Scientist: The target is the ATP-dependent Clp protease adapter protein ClpS: MSQKTVHDQDNALLLETGNTKVAPPPRYQVLLLNDDYTPMDFVIVVLQQFFAMDLKKATQVMLHVHTRGCGVCGFYTREVAESKVAQVNEFSRIHQHPLLCTMKQA

The starting antibody Fv, with its heavy chain (HC) and light chain (LC) each numbered sequentially, is: VH: QVQLVQSGAEVKKPGASVKVSCKAFGYTFTDFIMHWVRQAPGQGLEWVGWINPESGRTNYAQKFQGRVTMTRDTSISTAYMELSRLRSDDTAVYYCARSIDDPYFDGTFKYWGQGTMVTVSS VL: DIQMTQSPSSVSASVGDRVTIACRASQSSVYLANWYQQRPGKAPQLLIYATDDLHSGVPSRFSGSGSGTDFTLTINSLQPEDFATYYCQQLYNDEFTFGGGTKLEIK

Modelled complex:
């Protein structure tokens, strides 16, 4: 009988009280990829809604994605990064834009 | 020390083309967006377009679509702007400008070349 | 296209005066502006970026602000070196459009 247990292994940080040091959790960067079709205003909305950027920062990151081909939206734990990627890609799909969000370990 | 050195003045007839060069010194050429801005005599600044020297990707102001081509040669850290089918109202000083050091401010122009006067005489 | 309407086109002022220069975007999709100073015969120089961030080495008598489609550059207590032409620039959209400029002259 196969065991299909999937645990939070990538979130398994052991915290101990006392003098023992705890390794920080792995960090993941979340990225937006440029395309020639997604409106710049939509990218700004995504950055504000899903990455808590104010208008100034969102505009700067949007321009960076446009000129450089991709841009970092933030650094998160694995589960949070996965959630951000899924939310942004679904939001883009619903609004019929090809904007792609991805992640990689930092 | 960051420096942008442009090619010399050009005199052209209407209908000709001009190619202006901008050689970069003092930084990694492919790390920053290069912009082109022009200024007709006694007039204001007019953005022409940008090139990403790393990828070669460009974006041009709508006014110049179909007449401007921006290129670069990364082996000699040099950007180029070519403007075709010249008209008398293309007479201007043409500047190259590099973005500010922070890569998230690609639309902000900190370093400017000395300018290249292009004169189109009928 | 997005246009940046800059006013006034020129202003006469004295050393020590306070001057305000306005720039208005034609569309509400413009969120940020830069400001440049150009002295005669020289390339422009960055003063303010992202509406209100002072570029390194720019005196604190310069300030920027923006609300909606309206952006302003304010110069408190004008100095002799401040007599120049000033340009706003929009940062959004595929075109980084400049305003028409404001020439600041000695009264």
């Amino acid at each position: 009988m196969s065991q299909k247990t999937v645990h939070d292994q990538d979130n398994a940080l052991l915290l101990e009280t006392g003098n023992t040091k705890v390794a920080p959790p792995p960090r993941y960067q979340v990225l937006l990829l440029n395309d020639d079709y997604t409106p710049m205003d939509f990218v700004i909305v995504v950055l504000q809604q899903f990455f808590a950027m104010d208008l100034k920062k969102a505009t700067q990151v949007m321009l960076h994605v446009h000129t450089r081909g991709c841009g970092v939206c933030g650094f998160y734990t694995r589960e949070v990064a996965e959630s951000k990627v899924a939310q942004v890609n679904e939001f883009s799909r619903i609004h019929q834009h090809p904007l792609l969000c991805t992640m990689k370990q930092a | 020390q960051v420096q942008l050195v442009q090619s010399g003045a050009e005199v052209k007839k209407p209908g000709a083309s001009v190619k202006v060069s901008c050689k970069a010194f003092g930084y990694t050429f492919t790390d920053f967006i290069m912009h082109w801005v022009r200024q007709a005599p006694g007039q204001g600044l007019e953005w022409v377009g940008w090139i990403n020297p790393e990828s070669g990707r460009t974006n041009y102001a709508q006014k110049f679509q179909g007449r401007v081509t921006m290129t670069r040669d990364t082996s000699i850290s040099t950007a180029y702007m070519e403007l075709s089918r010249l008209r008398s109202d293309d007479t201007a000083v043409y500047y190259c400008a590099r973005s500010i050091d922070d890569p998230y401010f690609d639309g902000t122009f900190k370093y400017w070349g000395q300018g290249t006067m292009v004169t189109v005489s009928s | 296209d997005i246009q940046m309407t800059q006013s006034p086109s020129s202003v006469s002022a004295s050393v020590g005066d306070r001057v305000t220069i306005a720039c208005r975007a034609s569309q509400s999709s413009v969120y940020l502006a830069n400001w440049y100073q150009q002295r005669p015969g020289k390339a422009p120089q960055l003063l303010i970026y992202a509406t209100d961030d002072l570029h390194s080495g720019v005196p604190s008598r310069f300030s920027g602000s923006g609300s909606g489609t309206d952006f302003t550059l304010t110069i408190n207590s004008l100095q002799p070196e401040d007599f120049a032409t000033y340009y706003c620039q929009q940062l959004y959209n595929d075109e980084f459009t400049f305003g028409g400029g404001t020439k600041l002259e000695i009264k």

Colleague: All the structures and binding outcomes here are computed predictions, not measurements.

Scientist: In which direction does affinity move with HC Phe105Leu + LC Tyr31Gly?

Colleague: Sharply upward in the prediction, and this variant becomes the template. In CDR-H3, the smaller leucine rests against target Gln60 just as phenylalanine does. In CDR-L1, tyrosine lies against target Ile44 and Leu55, whereas glycine only grazes Leu55. Meanwhile LC Val30 gains contact with target Thr59, and HC Asp106 with target Leu63. Shedding bulk may let the loops settle better, but neither substitution can be credited alone.

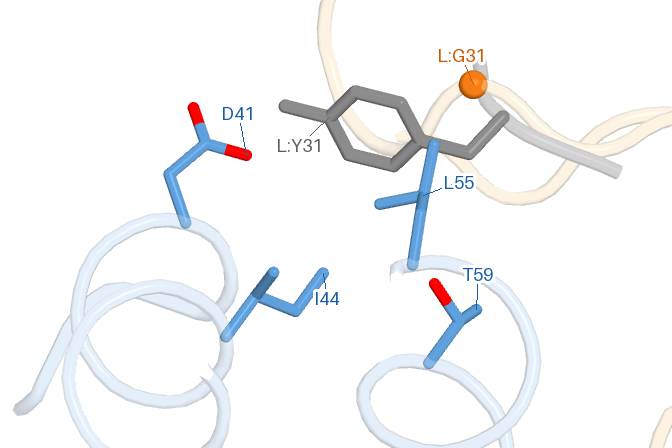
LC Tyr31Gly is shown with the old side chain in gray, the new residue in orange, and target Asp41, Ile44, Leu55 and Thr59 in blue. The close-ups each come from a single predicted structure, whose polar contacts are dashed; the description keeps to bonds found in a majority of the models.

Scientist: Would HC Thr108Val disrupt binding?

Colleague: No, it enhances predicted binding and joins the template. Neither residue at this CDR-H3 position makes a lasting contact with the target. Elsewhere, LC Leu91 picks up target Leu63 as HC Asp106 lets go of it. Replacing a hydroxyl with a methyl could adjust the loop, though the contacts don't establish the cause.

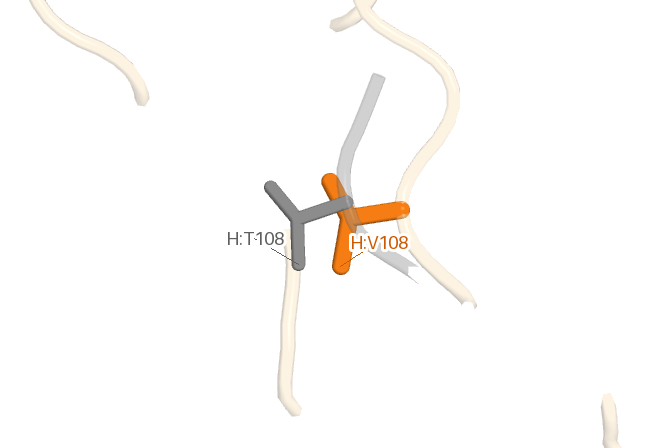
HC Thr108Val is shown with no target residue close enough to draw.

Scientist: Can you help me understand how HC Arg57Asp affects recognition of the target?

Colleague: Predicted recognition suffers badly, so the template keeps arginine. From CDR-H2, it forms a salt bridge with target Asp36 and a hydrogen bond to the backbone of target His66. Aspartate makes neither, and the bridge from HC Asp106 to target Arg68 also disappears. A short, negative side chain is probably a poor match for a spot facing another carboxylate.

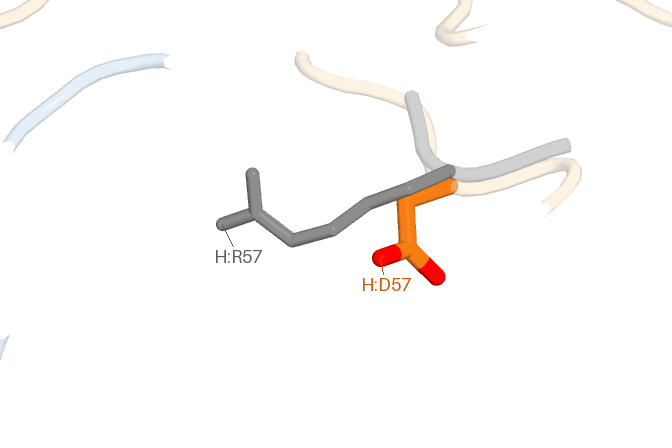
HC Arg57Asp is shown with the old binder laid onto the new pose and no target residue near enough to draw.

Scientist: Does LC Phe96Tyr leave affinity intact?

Colleague: No, computed affinity drops steeply. This CDR-L3 phenylalanine packs against target Leu63, while tyrosine only brushes Leu63 and Thr67. HC Asp106 loses its hold on target Thr67, and target Arg68 trades a bond with HC Asp31 for bonds with HC Thr30 and Glu54. The added hydroxyl seems hard to accommodate in a hydrophobic contact, and may displace its surroundings.

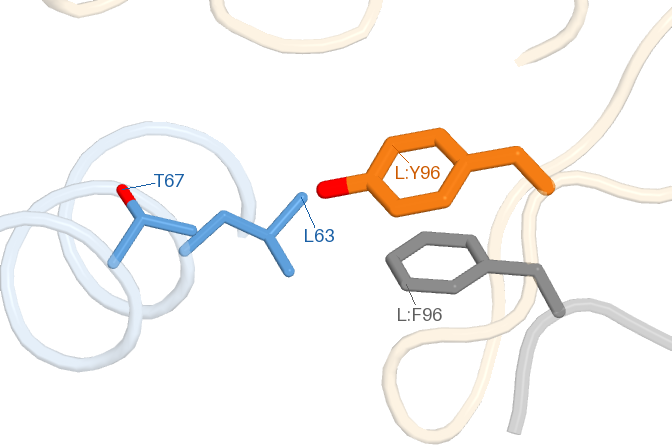
LC Phe96Tyr appears beside target Leu63 and Thr67.

Scientist: Is HC Trp50Asn expected to increase affinity?

Colleague: No, a large decrease is expected. The CDR-H2 tryptophan lies against target His66 and Thr67, and the much smaller asparagine has no stable contact. HC Ile33 and Asn52 also lose target Thr67, and HC Arg57 loses its bridge to target Asp36. That suggests the broad ring helps seat the residues around it.

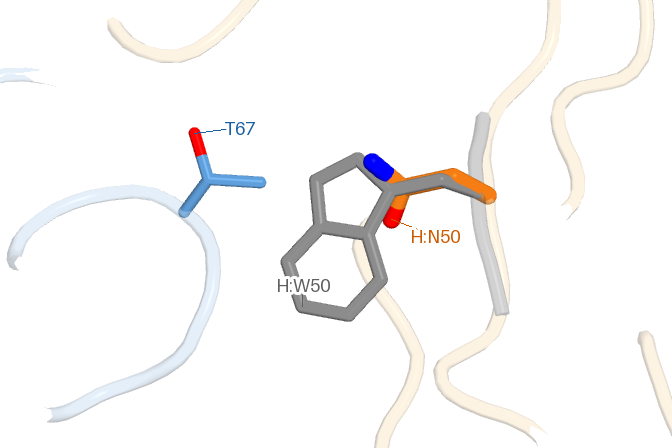
HC Trp50Asn appears with target Thr67, the old binder laid onto the new pose.

Scientist: Suppose I introduce HC Ile33Glu. What happens to binding?

Colleague: Predicted binding decreases greatly. In the template, this CDR-H1 isoleucine nestles against target Thr67 and Arg68. With glutamate, the antibody can't be placed reliably, so there are no new contacts to interpret. An acid near arginine might look attractive, but this position may need a nonpolar surface of the proper shape.

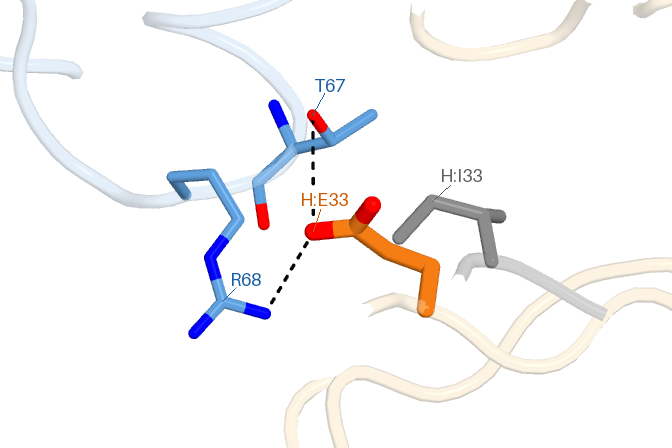
HC Ile33Glu is shown with target Thr67 and Arg68.

Scientist: Which way does affinity move with HC Ile33Arg?

Colleague: Far downward in the prediction. Isoleucine's packing against target Thr67 and Arg68 again gives way to an uncertain binding arrangement. Arginine is long and could repel target Arg68, but since both charges fare badly, losing the isoleucine's fit is the simpler inference.

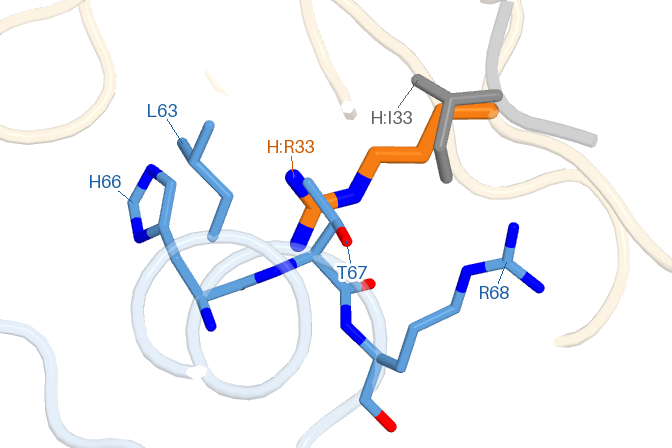
HC Ile33Arg is laid onto the earlier design's pose, with target Leu63, His66, Thr67 and Arg68.

Scientist: Would LC Asp52Trp disrupt binding?

Colleague: Yes, severe disruption is predicted. This CDR-L2 aspartate forms a salt bridge with target Lys56, and the tryptophan variant yields no trustworthy complex. A bulky neutral ring can't replace the charge pairing and may also crowd the site.

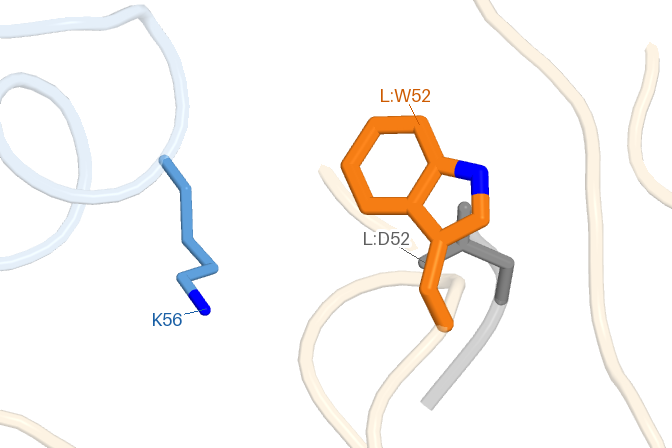
LC Asp52Trp appears beside target Lys56.

Scientist: I wonder what HC Ile33Leu does to recognition.

Colleague: Modelled recognition suffers heavily. Even with leucine, the antibody's placement is too uncertain to say what becomes of the contacts with target Thr67 and Arg68. Leucine matches isoleucine in size and is similarly hydrophobic, but branches one carbon farther out. Taken together, the three substitutions suggest that shape matters here, and hydrophobicity alone is insufficient.

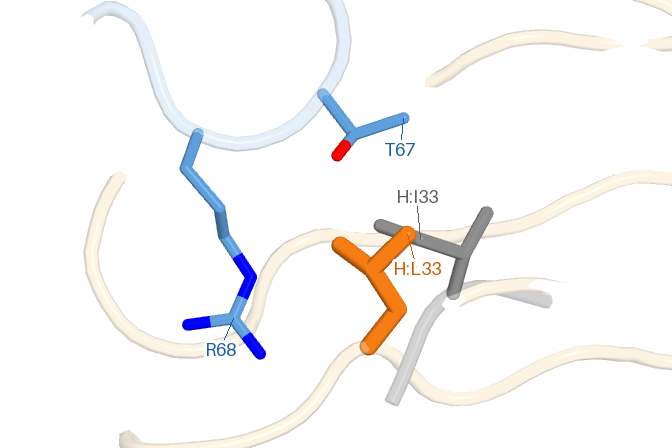
HC Ile33Leu is shown with target Thr67 and Arg68.

Scientist: Does affinity stay intact with HC Asp106Tyr?

Colleague: No, predicted affinity falls a long way. This CDR-H3 aspartate both touches and hydrogen-bonds to target Thr67, and it forms a salt bridge with target Arg68. The tyrosine variant has no dependable pose. Presumably it is costly to remove the charge while forcing a ring into a compact polar site.

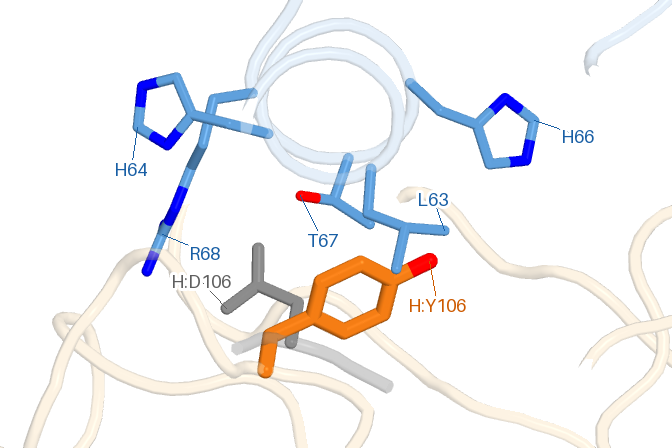
HC Asp106Tyr appears among target Leu63, His64, His66, Thr67 and Arg68.

Scientist: Should I expect higher affinity from HC Trp50Thr?

Colleague: No, expect it to be much lower. Threonine keeps none of the tryptophan's packing against target His66 and Thr67. HC Asn59 gains a hydrogen bond to that histidine, apparently too little to compensate. As with asparagine, a small polar side chain seems unable to stand in for the aromatic surface.

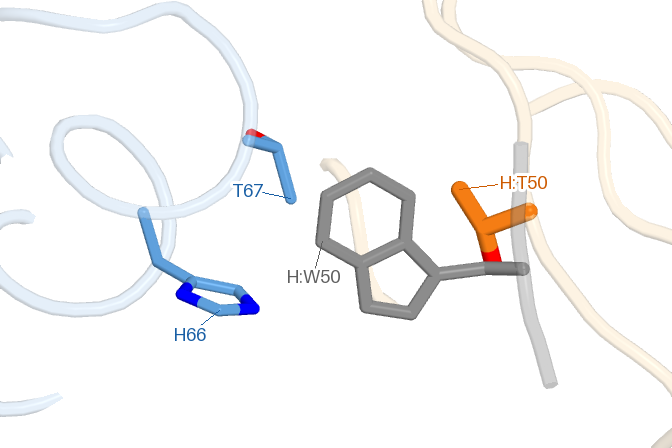
HC Trp50Thr is shown with target His66 and Thr67.

Scientist: If the next step is LC Asp53Arg, what happens to binding?

Colleague: Computed binding decreases sharply. Like its CDR-L2 neighbour, LC Asp53 pairs with target Lys56, while arginine finds no steady partner. LC Ala50 also loses that lysine. Farther off, HC Asp106 gives up its packing on target Thr67 and its bridge to Arg68, though it gains target Leu63 and HC Glu54 bridges to target Arg68 instead. A positive charge facing the lysine plausibly shifts the whole binder.

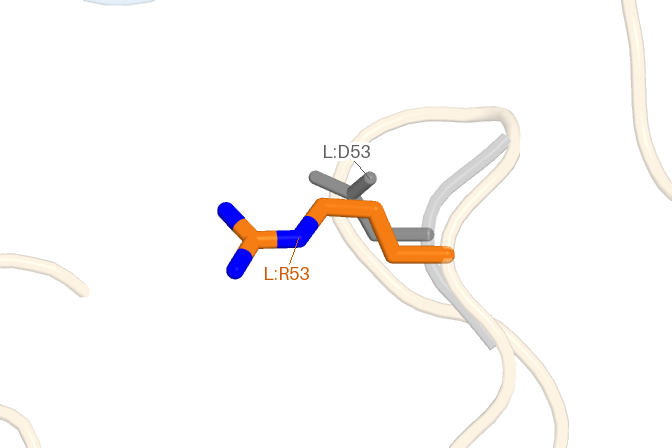
LC Asp53Arg is shown with the old binder laid onto the new pose and no target residue within drawing range.

Scientist: Where does affinity go with HC Pro103Asn + LC Phe96Leu?

Colleague: Downward, according to the prediction. The backbone hydrogen bond from HC Pro103 in CDR-H3 to target His64 is lost, as is the contact of LC Phe96 with target Leu63. Neither replacement engages the target consistently. HC Asp106 gains a hydrogen bond to target His64 but stops packing against Thr67. Lost proline rigidity or lost aromatic surface could be responsible, and this step can't separate them.

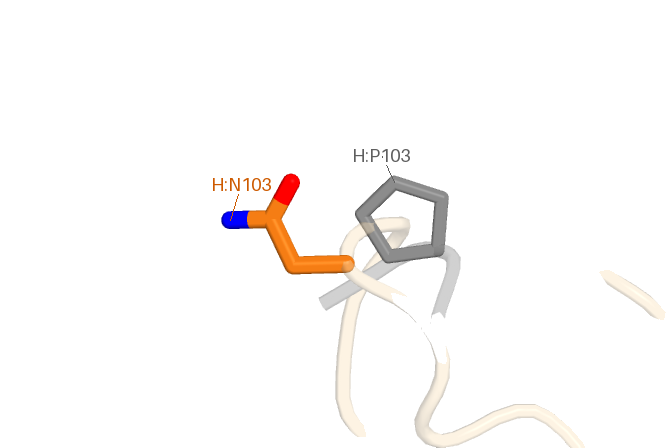
HC Pro103Asn is shown with the old binder laid onto the new pose and no target residue close enough to include.

Scientist: Would HC Arg57Leu + HC Asp106Ser disrupt binding?

Colleague: Yes, predicted binding weakens. The original side chains' salt bridges to target Asp36 and Arg68 go, along with their hydrogen bonds to target His66 and Thr67. Leucine merely skims target His66 and Thr67, and serine skims target Leu63, His64 and Thr67. HC Thr30 and Asn52 form new hydrogen bonds with target Arg68, which may cushion the loss. How the cost divides between the substitutions is unclear.

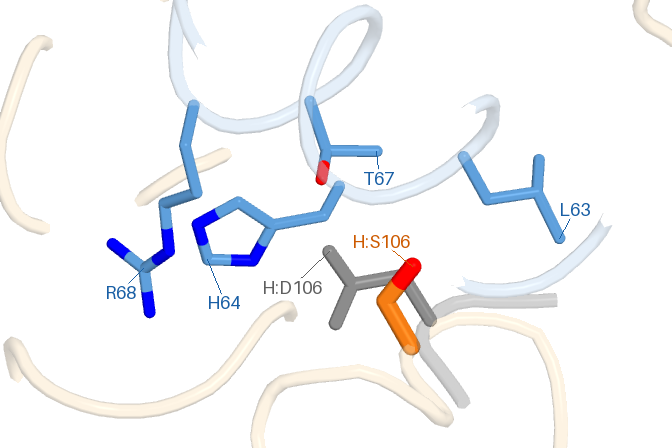
HC Asp106Ser appears with target Leu63, His64, Thr67 and Arg68.

Scientist: How does LC Leu91Val affect recognition?

Colleague: Recognition is predicted to suffer greatly. This CDR-L3 leucine spans target Met40 and Leu63, whereas valine makes only glancing contact with target Thr59 and Leu63. LC Tyr92 gains a hydrogen bond to target Asp41, and LC Asn93 meets target Met40, without rescuing the design. Valine is still hydrophobic, but probably too short to fill the space.

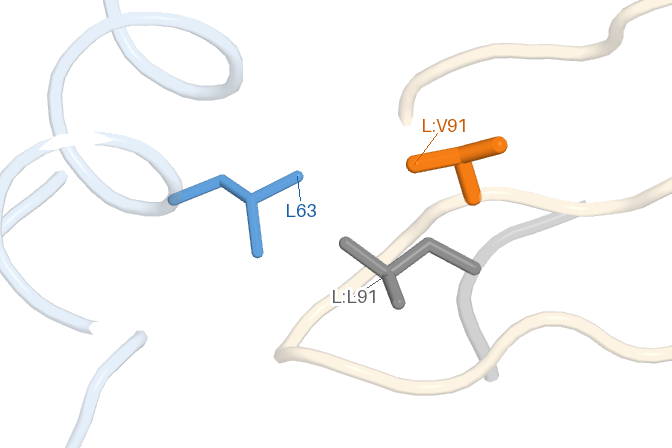
LC Leu91Val appears with target Leu63, the old binder laid onto the new pose.

Scientist: Does LC Leu91Asp preserve affinity?

Colleague: No, modelled affinity drops steeply. Aspartate loses target Met40 and scarcely reaches Leu63, although LC Tyr92 gains contact with target Ile44. Like valine, it offers less nonpolar surface than leucine, and its charge is likely an added burden beside these greasy side chains.

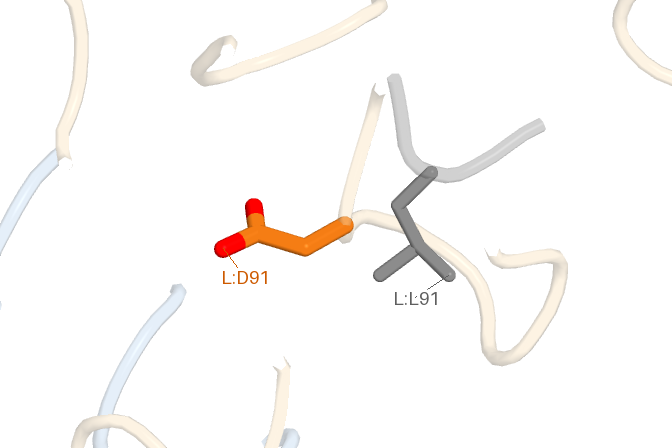
LC Leu91Asp is shown with the old binder laid onto the new pose and no target residue near enough to draw.

Scientist: Is LC Asp94Tyr expected to increase affinity?

Colleague: Yes, a large increase is expected, and it enters the template. Going into this step, the CDR-L3 aspartate only rests against target Met40. Tyrosine packs against target Pro39, Met40, Met62 and His66, and hydrogen-bonds to the backbone of target Thr38 and Met40. HC Asn59 also gains a hydrogen bond to target His66, and LC Val30 reaches target Met40. Tyrosine seems well suited to this meeting of loop and helices, with a ring for the largely nonpolar side chains and a hydroxyl for the backbone.

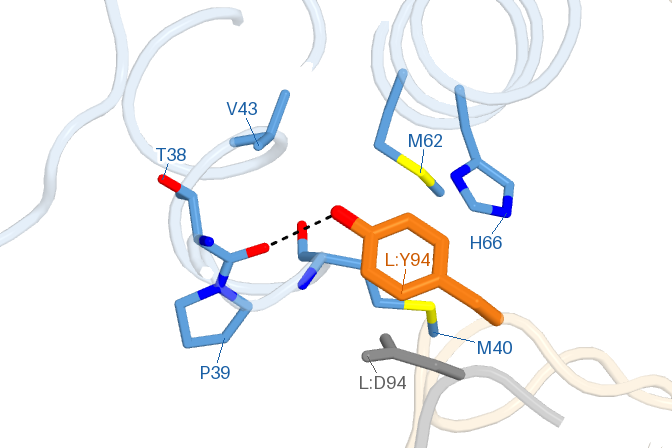
LC Asp94Tyr appears among target Thr38, Pro39, Met40, Val43, Met62 and His66.

Scientist: Say I introduce HC Pro103Tyr. What happens to binding?

Colleague: Predicted binding stays about where it is, so the template keeps proline. Tyrosine retains the backbone hydrogen bond to target His64 and adds packing against it, while HC Tyr104 loses contact with target Gln60. The gain and loss may cancel, and proline itself doesn't appear essential.

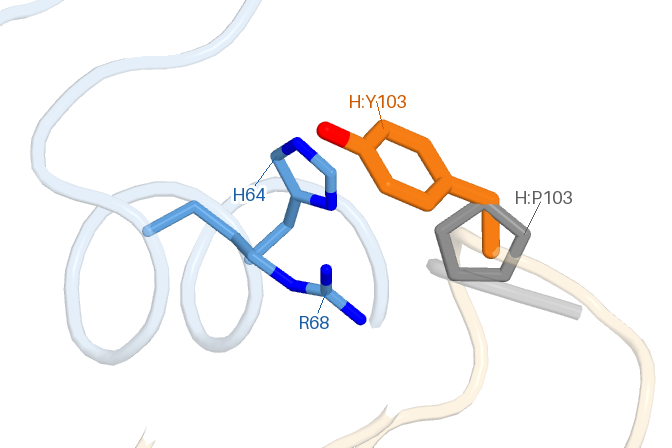
HC Pro103Tyr is shown with target His64 and Arg68.

Scientist: Which design ranks best overall?

Colleague: The one carrying HC Phe105Leu + HC Thr108Val + LC Tyr31Gly + LC Asp94Tyr. It is predicted to bind far better than the start, with a confidently modelled interface. Its sequence is: VH: QVQLVQSGAEVKKPGASVKVSCKAFGYTFTDFIMHWVRQAPGQGLEWVGWINPESGRTNYAQKFQGRVTMTRDTSISTAYMELSRLRSDDTAVYYCARSIDDPYLDGVFKYWGQGTMVTVSS VL: DIQMTQSPSSVSASVGDRVTIACRASQSSVGLANWYQQRPGKAPQLLIYATDDLHSGVPSRFSGSGSGTDFTLTINSLQPEDFATYYCQQLYNYEFTFGGGTKLEIK

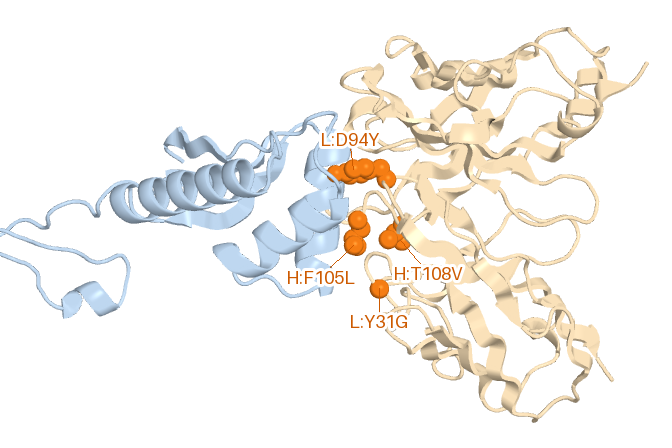
The whole final complex shows the target in pale blue and the binder in pale orange, with side chains that differ from the start as orange spheres.

Scientist: So what does this target want from a binder?

Colleague: The predictions favor nonpolar coverage of target Met40, Met62 and Leu63, supplied by LC Leu91, Tyr94 and Phe96, with the tyrosine also bonding to the target backbone. Around target His66, Thr67 and Arg68, they favor the broad ring of HC Trp50, the particular branching of HC Ile33 and the compact acid HC Asp106, with HC Arg57 reaching the target backbone. Target Lys56 is best met by the acids LC Asp52 and Asp53.

The smaller HC Leu105 and LC Gly31 are favored as a pair, and HC Val108 seems to help indirectly. HC position 103 accepts proline or tyrosine, both of which keep the backbone bond to target His64. The predictions argue against reversing the paired charges, replacing the salt-bridging aspartates with rings, or shrinking HC Trp50 or LC Leu91. Even conservative substitutions at the packed positions, such as HC Ile33Leu or LC Phe96Tyr, carry a large predicted cost.